User: Which surface of methyl-viologen-reducing hydrogenase subunit delta, from Candidatus Methanomassiliicoccus intestinalis, does this 83-residue minibinder cover?

Target: MNDCRILIICCEKMKETVESADLPDSAVLALPCLGRIDEAVILRAFRKGADAVIIAGCVEGNCKYNSGNYQARRCVNEVRDILTEIGISGERLEILNLAPNQAVDLVNLFENMKEVVMRLGHPDILGAER

Starting binder: NLLRKAFRLFRRLARRMKKRGGKKALKKLKKILKIILDVFADDAEESDFADAFKELQELVNDDDEDEEFKEFIRKLMKVLAKA

Predicted starting complex, target first:
Amino acid sequence: MNDCRILIICCEKMKETVESADLPDSAVLALPCLGRIDEAVILRAFRKGADAVIIAGCVEGNCKYNSGNYQARRCVNEVRDILTEIGISGERLEILNLAPNQAVDLVNLFENMKEVVMRLGHPDILGAER
Amino acid sequence: NLLRKAFRLFRRLARRMKKRGGKKALKKLKKILKIILDVFADDAEESDFADAFKELQELVNDDDEDEEFKEFIRKLMKVLAKA
């Protein structure tokens, strides 16, 4: 497969770290806070053609507003369940918490995700007419 | 909150359909999921809501579907009506 589309969703504070990883053929969506992420954001990414989605949150991110990373992990678990129910592997969705100096962990996860997509192929797109 | 409630109903429906349904259940689940996503889109219009409710009502009115499935669809329609 030579057309692998991986979307990285991150909080605004992690945007520069994610972009500095220079991940080829990836797209980045920055949200003001990962606590504002919902299941539809992730599911729409798959519907629009993403082969996989990575949620990148900061361990030092929005701790004062306290629940963003926990909400994102709960959201990811819910989406994995939904994907599985419709025959789409939950391996296509991962969440990672990064310190600003840990871009290498994102690179490693991204490379692992490319292997997942190469093994699984393009997902069946949710209801899109083509 | 409403979106989360809709997805909870969807997951319950999906688990039930997989226990009893065949391969056609998967296509129906994908259709219902698409309806949920369309209703909660930022740019959803009244015609999108009307189309969604028409499709869901057709499922409720389908004599070939069992009553537990129809009850889940009715609950979903109530959640979407508040959106």

Expert: It covers a mostly helical patch, where the target's nonpolar A40, L43, I82, I86 and L126 lie between acidic E78, D81 and E85 and basic R44 and R47. Binder helix 1 meets the acidic side and helix 2 the basic side. All structures and binding outcomes here are computed by a model, not measured.

User: Call the best design so far the template. What do L26I and K34N do in the first round?

Expert: The design is more likely to bind, by the model, and becomes the template. On helix 2, I26 touches target I86 as leucine does. K34 holds a positive charge beside target R47, whereas N34 hydrogen-bonds to that arginine and to the backbone of target L126. Relieving repulsion plausibly helps, though neither mutation is tested alone.

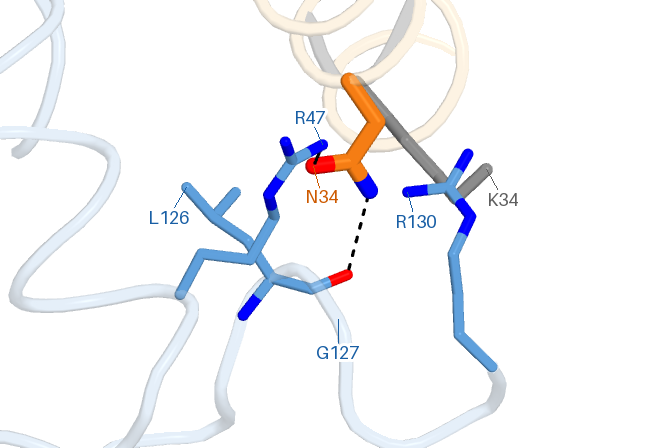
K34N, old side chain gray and new orange, with target R47, L126 and R130 in blue. Only one of the repeated predictions is pictured each time, with dashes for its possible hydrogen bonds; the text counts only contacts that most of the models share.

User: What about L37F with A41I?

Expert: By the model, binding is far less likely, so the template stays. On helix 2, L37 rests against target A40, L43 and R47, its backbone hydrogen-bonded to target R44. Phenylalanine loses A40 and that bond, although the binder's loop residue I41 now reaches A40. The ring may fit this site poorly.

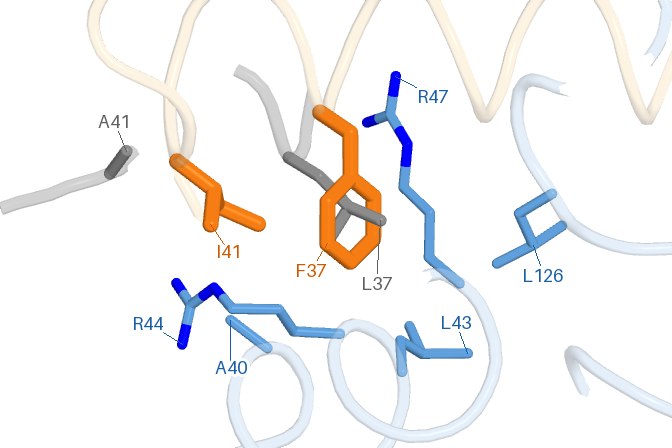
L37F and A41I with target A40, L43, R44 and R47.

User: And N34K with D38E?

Expert: The model rates this pair less likely to bind. E38 preserves helix 2's salt bridge to target R47, but K34 replaces asparagine's hydrogen bonds with a like charge beside that arginine, a plausible cost.

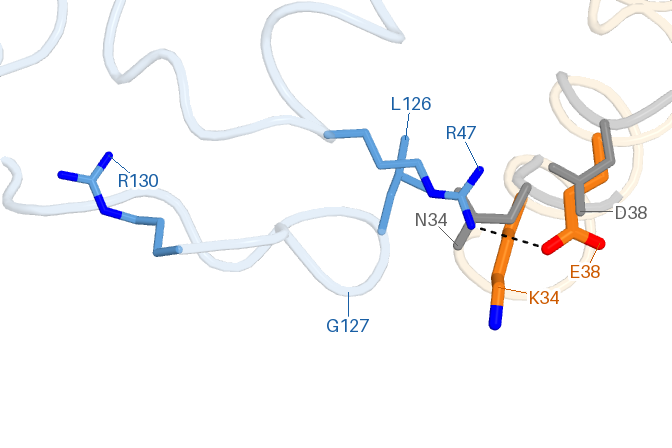
N34K and D38E beside target R47, L126 and R130.

User: Suppose D38E comes with F10V instead?

Expert: Predicted binding becomes much less likely. E38 again pairs with target R47. On helix 1, F10 covers target I82 and I86, while valine finds no lasting contact, suggesting it is too short to bury them.

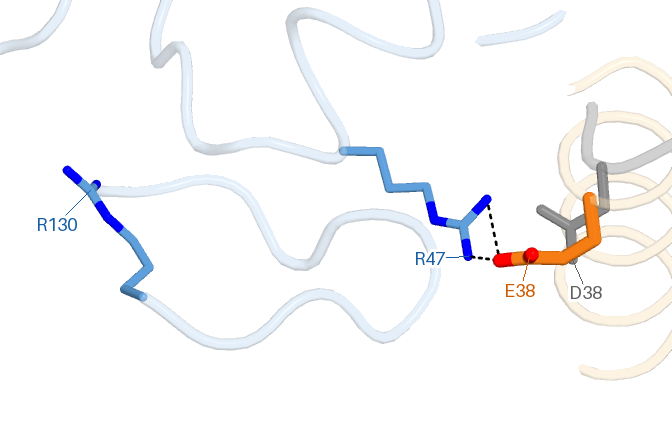
D38E with target R47 and R130.

User: How do K18L and D38K fare?

Expert: They leave the design less likely to bind, by the model. On helix 1, leucine still touches target E85 but cannot make K18's salt bridge to it, or its hydrogen bonds to the target backbone at T84 and E85. Reversing the charge at binder position 38 also removes the bridge to target R47. Either loss could matter.

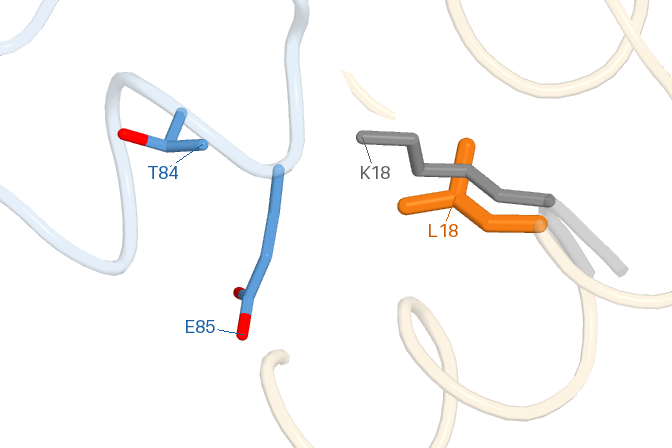
K18L beside target T84 and E85.

User: What comes of F10L and L37M?

Expert: The modelled chance of binding drops steeply. Like valine, L10 fails to hold target I82 and I86. Flexible M37 loses target A40, and the backbones of binder residues 37 and 40 both release target R44. Being hydrophobic is apparently not enough.

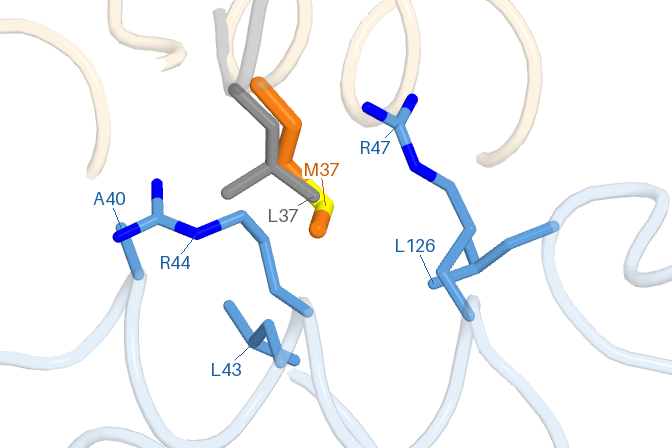
L37M among target A40, L43, R44 and R47.

User: What does a round with R11N and F40E give?

Expert: A design less likely to bind, according to the model. R11 stretches from helix 1 across target I82 and forms salt bridges with target E78 and D81; the shorter asparagine only grazes them. On helix 2, residues 37 and 40 again lose their backbone bonds to target R44.

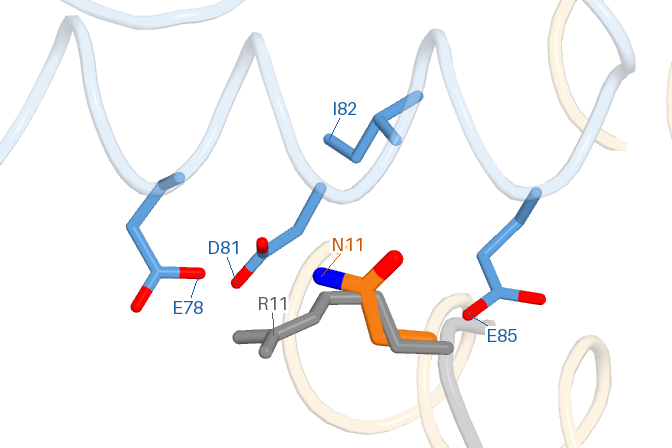
R11N with target E78, D81, I82 and E85.

User: And F7R with D38Y?

Expert: Binding is far less likely, by the model, which cannot place this binder reliably, so its new contacts are unknown. In the template, helix 1's F7 lies against target E39, L43 and I82, and binder D38 pairs with target R47. Burying a charge and removing that pairing could both be costly.

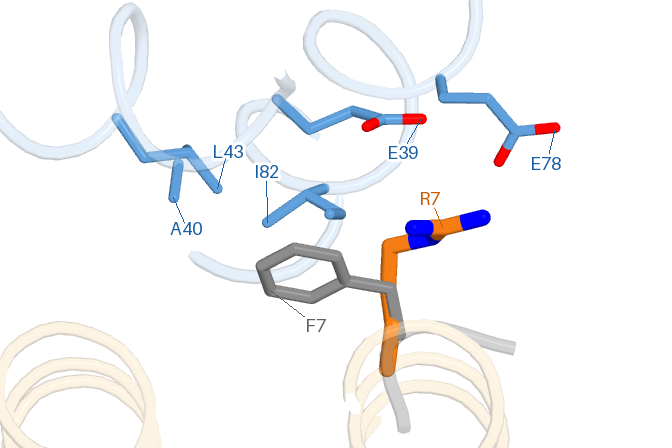
F7R with target E39, L43 and I82.

User: How about R8S and A14I on helix 1?

Expert: The model makes this variant less likely to bind. Position 8 has no stable target contact either way. A14 touches target E85, and isoleucine adds target I82, but binder F10 loses its hold on I82 and I86. The extra bulk may crowd out its neighbor.

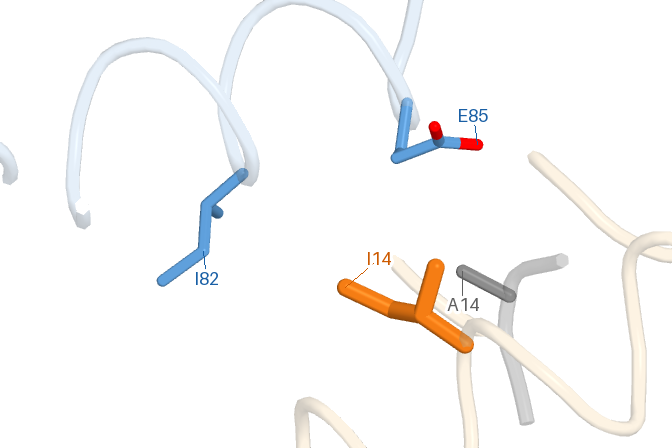
A14I beside target I82 and E85.

User: What happens with R4W and L37I?

Expert: The predicted likelihood of binding falls. On helix 1, R4 hydrogen-bonds to target Q71 despite sitting near the positive target R74; tryptophan finds no regular partner. I37 loses target A40, and both backbone bonds to target R44 disappear. Branching closer to the backbone may suit the site less well.

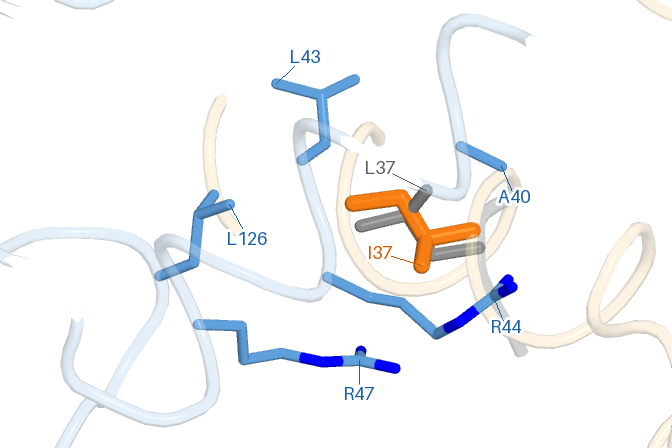
L37I among target A40, L43, R44 and R47.

User: What if N34K and D38K come together?

Expert: That design is less likely to bind, by the model. K34 touches target R47 and L126 without asparagine's hydrogen bonds, and K38 loses the salt bridge to R47. Lysines seem poorly matched to this positive edge.

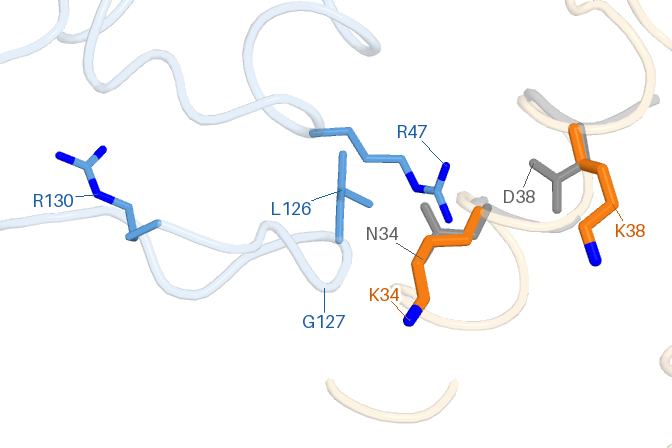
N34K and D38K near target R47, L126 and R130.

User: How do F7Y and A14H turn out?

Expert: The model finds binding far less likely. Y7 keeps target I82 but leaves target E39 and L43, perhaps because its hydroxyl is awkward to bury. H14 touches target E85 as alanine does, while nearby binder K18 loses its salt bridge to that glutamate.

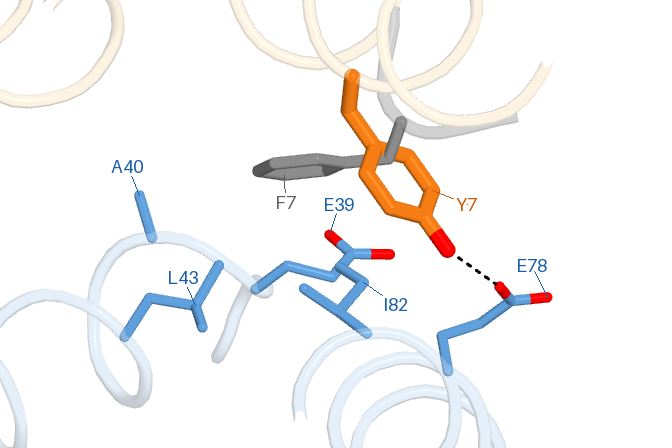
F7Y with target E39, L43 and I82.

User: What about K18N with L37Y?

Expert: This variant is much less likely to bind, by the model. N18 hydrogen-bonds to target E85 but has no charge for a salt bridge. Y37 hydrogen-bonds to target R44 yet leaves the target's nonpolar A40 and L43, and binder N34 loses its bond to target R47. Again, a ring may be too bulky here.

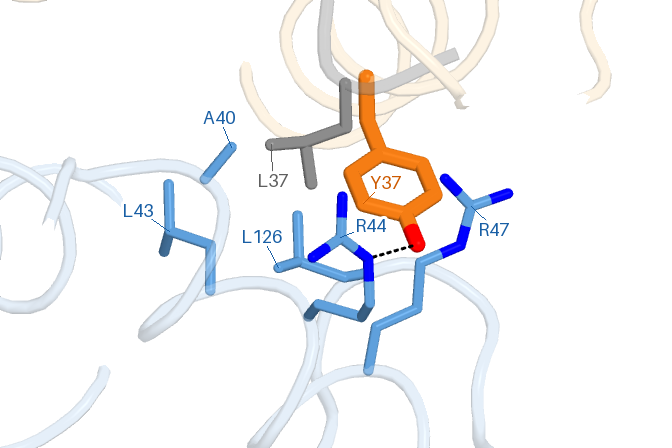
L37Y among target A40, L43, R44 and R47.

User: And R15Y with N34E?

Expert: In the model, these make binding less likely. Y15 gives up helix 1's arginine bridge to target E85. E34 might be expected to attract target R47, yet it only leans on target L126, and asparagine's hydrogen bonds are gone. Opposite charges still need suitable geometry to pair.

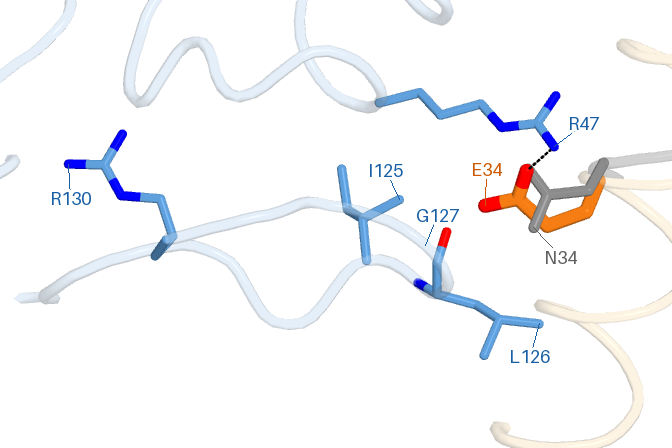
N34E with target R47, L126 and R130.

User: What do R11F and L33I do?

Expert: The design is far more likely to bind, by the model, and both mutations enter the template. F11 gives up arginine's salt bridges but lies across target E78, D81, I82 and now E85. Acidic side chains have nonpolar stems, which together with I82 may offer a ring a good seat. On helix 2, I33 trades target L43 for I86 while keeping I82 and L126. The two mutations' contributions cannot be separated.

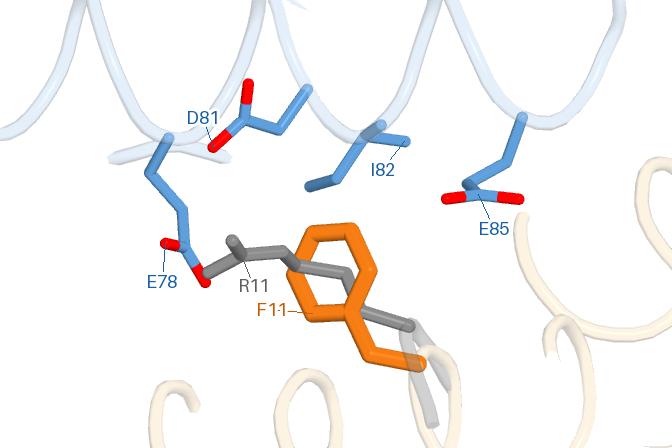
R11F with target E78, D81, I82 and E85.

User: From that template, what comes of F11L and L37I?

Expert: Binding becomes less likely, by the model, and the template stands. L11 retains target D81 and I82 but misses E78 and E85, which the broader ring reaches. I37 keeps its backbone bond to target R44 this time, but again loses target A40.

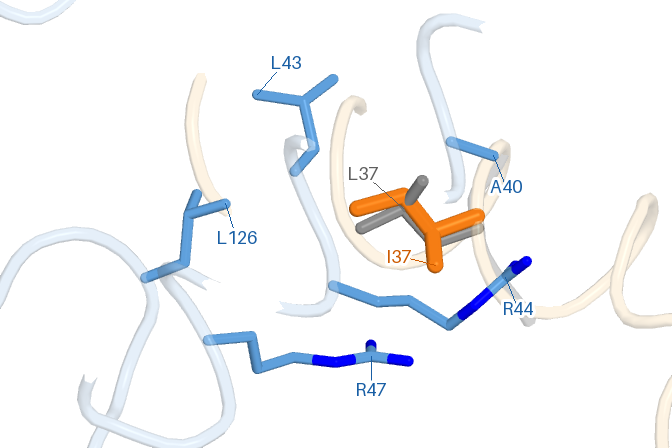
L37I with target A40, L43, R44 and R47.

User: How does a round with L3M and D38Q go?

Expert: The computed chance of binding falls sharply. On helix 1, M3 keeps contact with the target's own D38 and adds target A40. The binder's D38 pairs with both target R47 and R130 in this template, whereas neutral glutamine holds neither. Losing those bridges probably outweighs the added contact.

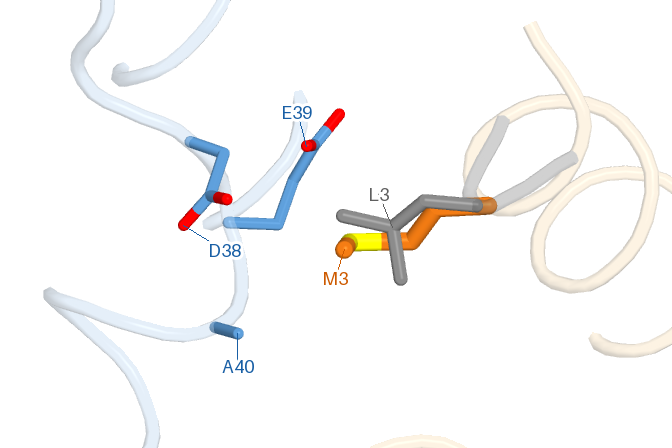
L3M beside target D38, E39 and A40.

User: And I26V with L37F?

Expert: It is far less likely to bind, by the model, and its placement is too uncertain for contacts to explain why. Valine shortens a side chain that touches target I86, while phenylalanine enlarges one nestled among target A40, L43, R44 and R47.

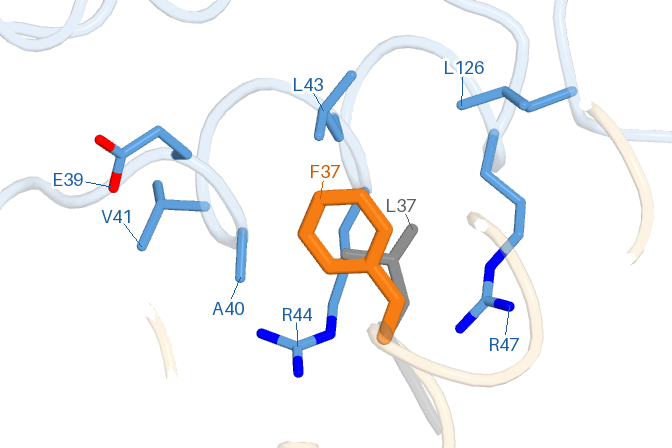
L37F laid onto the template's pose, with target A40, L43, R44 and R47.

User: Which design comes out best overall?

Expert: The one carrying R11F, L26I, L33I and K34N, which the model rates far more likely to bind than the start, with a confidently predicted interface.

Final binder: NLLRKAFRLFFRLARRMKKRGGKKAIKKLKKIINIILDVFADDAEESDFADAFKELQELVNDDDEDEEFKEFIRKLMKVLAKA

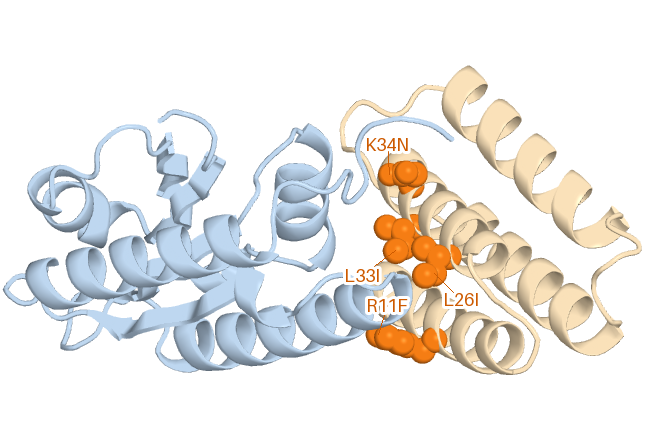
The final complex, target pale blue and binder pale orange, with side chains that differ from the start as orange spheres.

User: So what does this target want from a binder?

Expert: The predictions favor a nonpolar center with matched polar edges, though paired mutations leave each position's share uncertain. On helix 1, phenylalanines at 7, 10 and 11 surround target I82. On helix 2, isoleucines at 26 and 33 cover target I86, and leucine at 37 reaches target A40, as no confidently placed substitute does.

At the edges, they favor lysine at binder position 18 for target E85, neutral asparagine at 34 for target R47 and the L126 backbone, and aspartate at 38 for target R47 and R130, with the binder backbone at 37 and 40 bonded to target R44. They argue against smaller side chains at binder position 10, polar groups at 7, added bulk at 14, lysine at 34 or 38, and replacing L37, especially with a ring.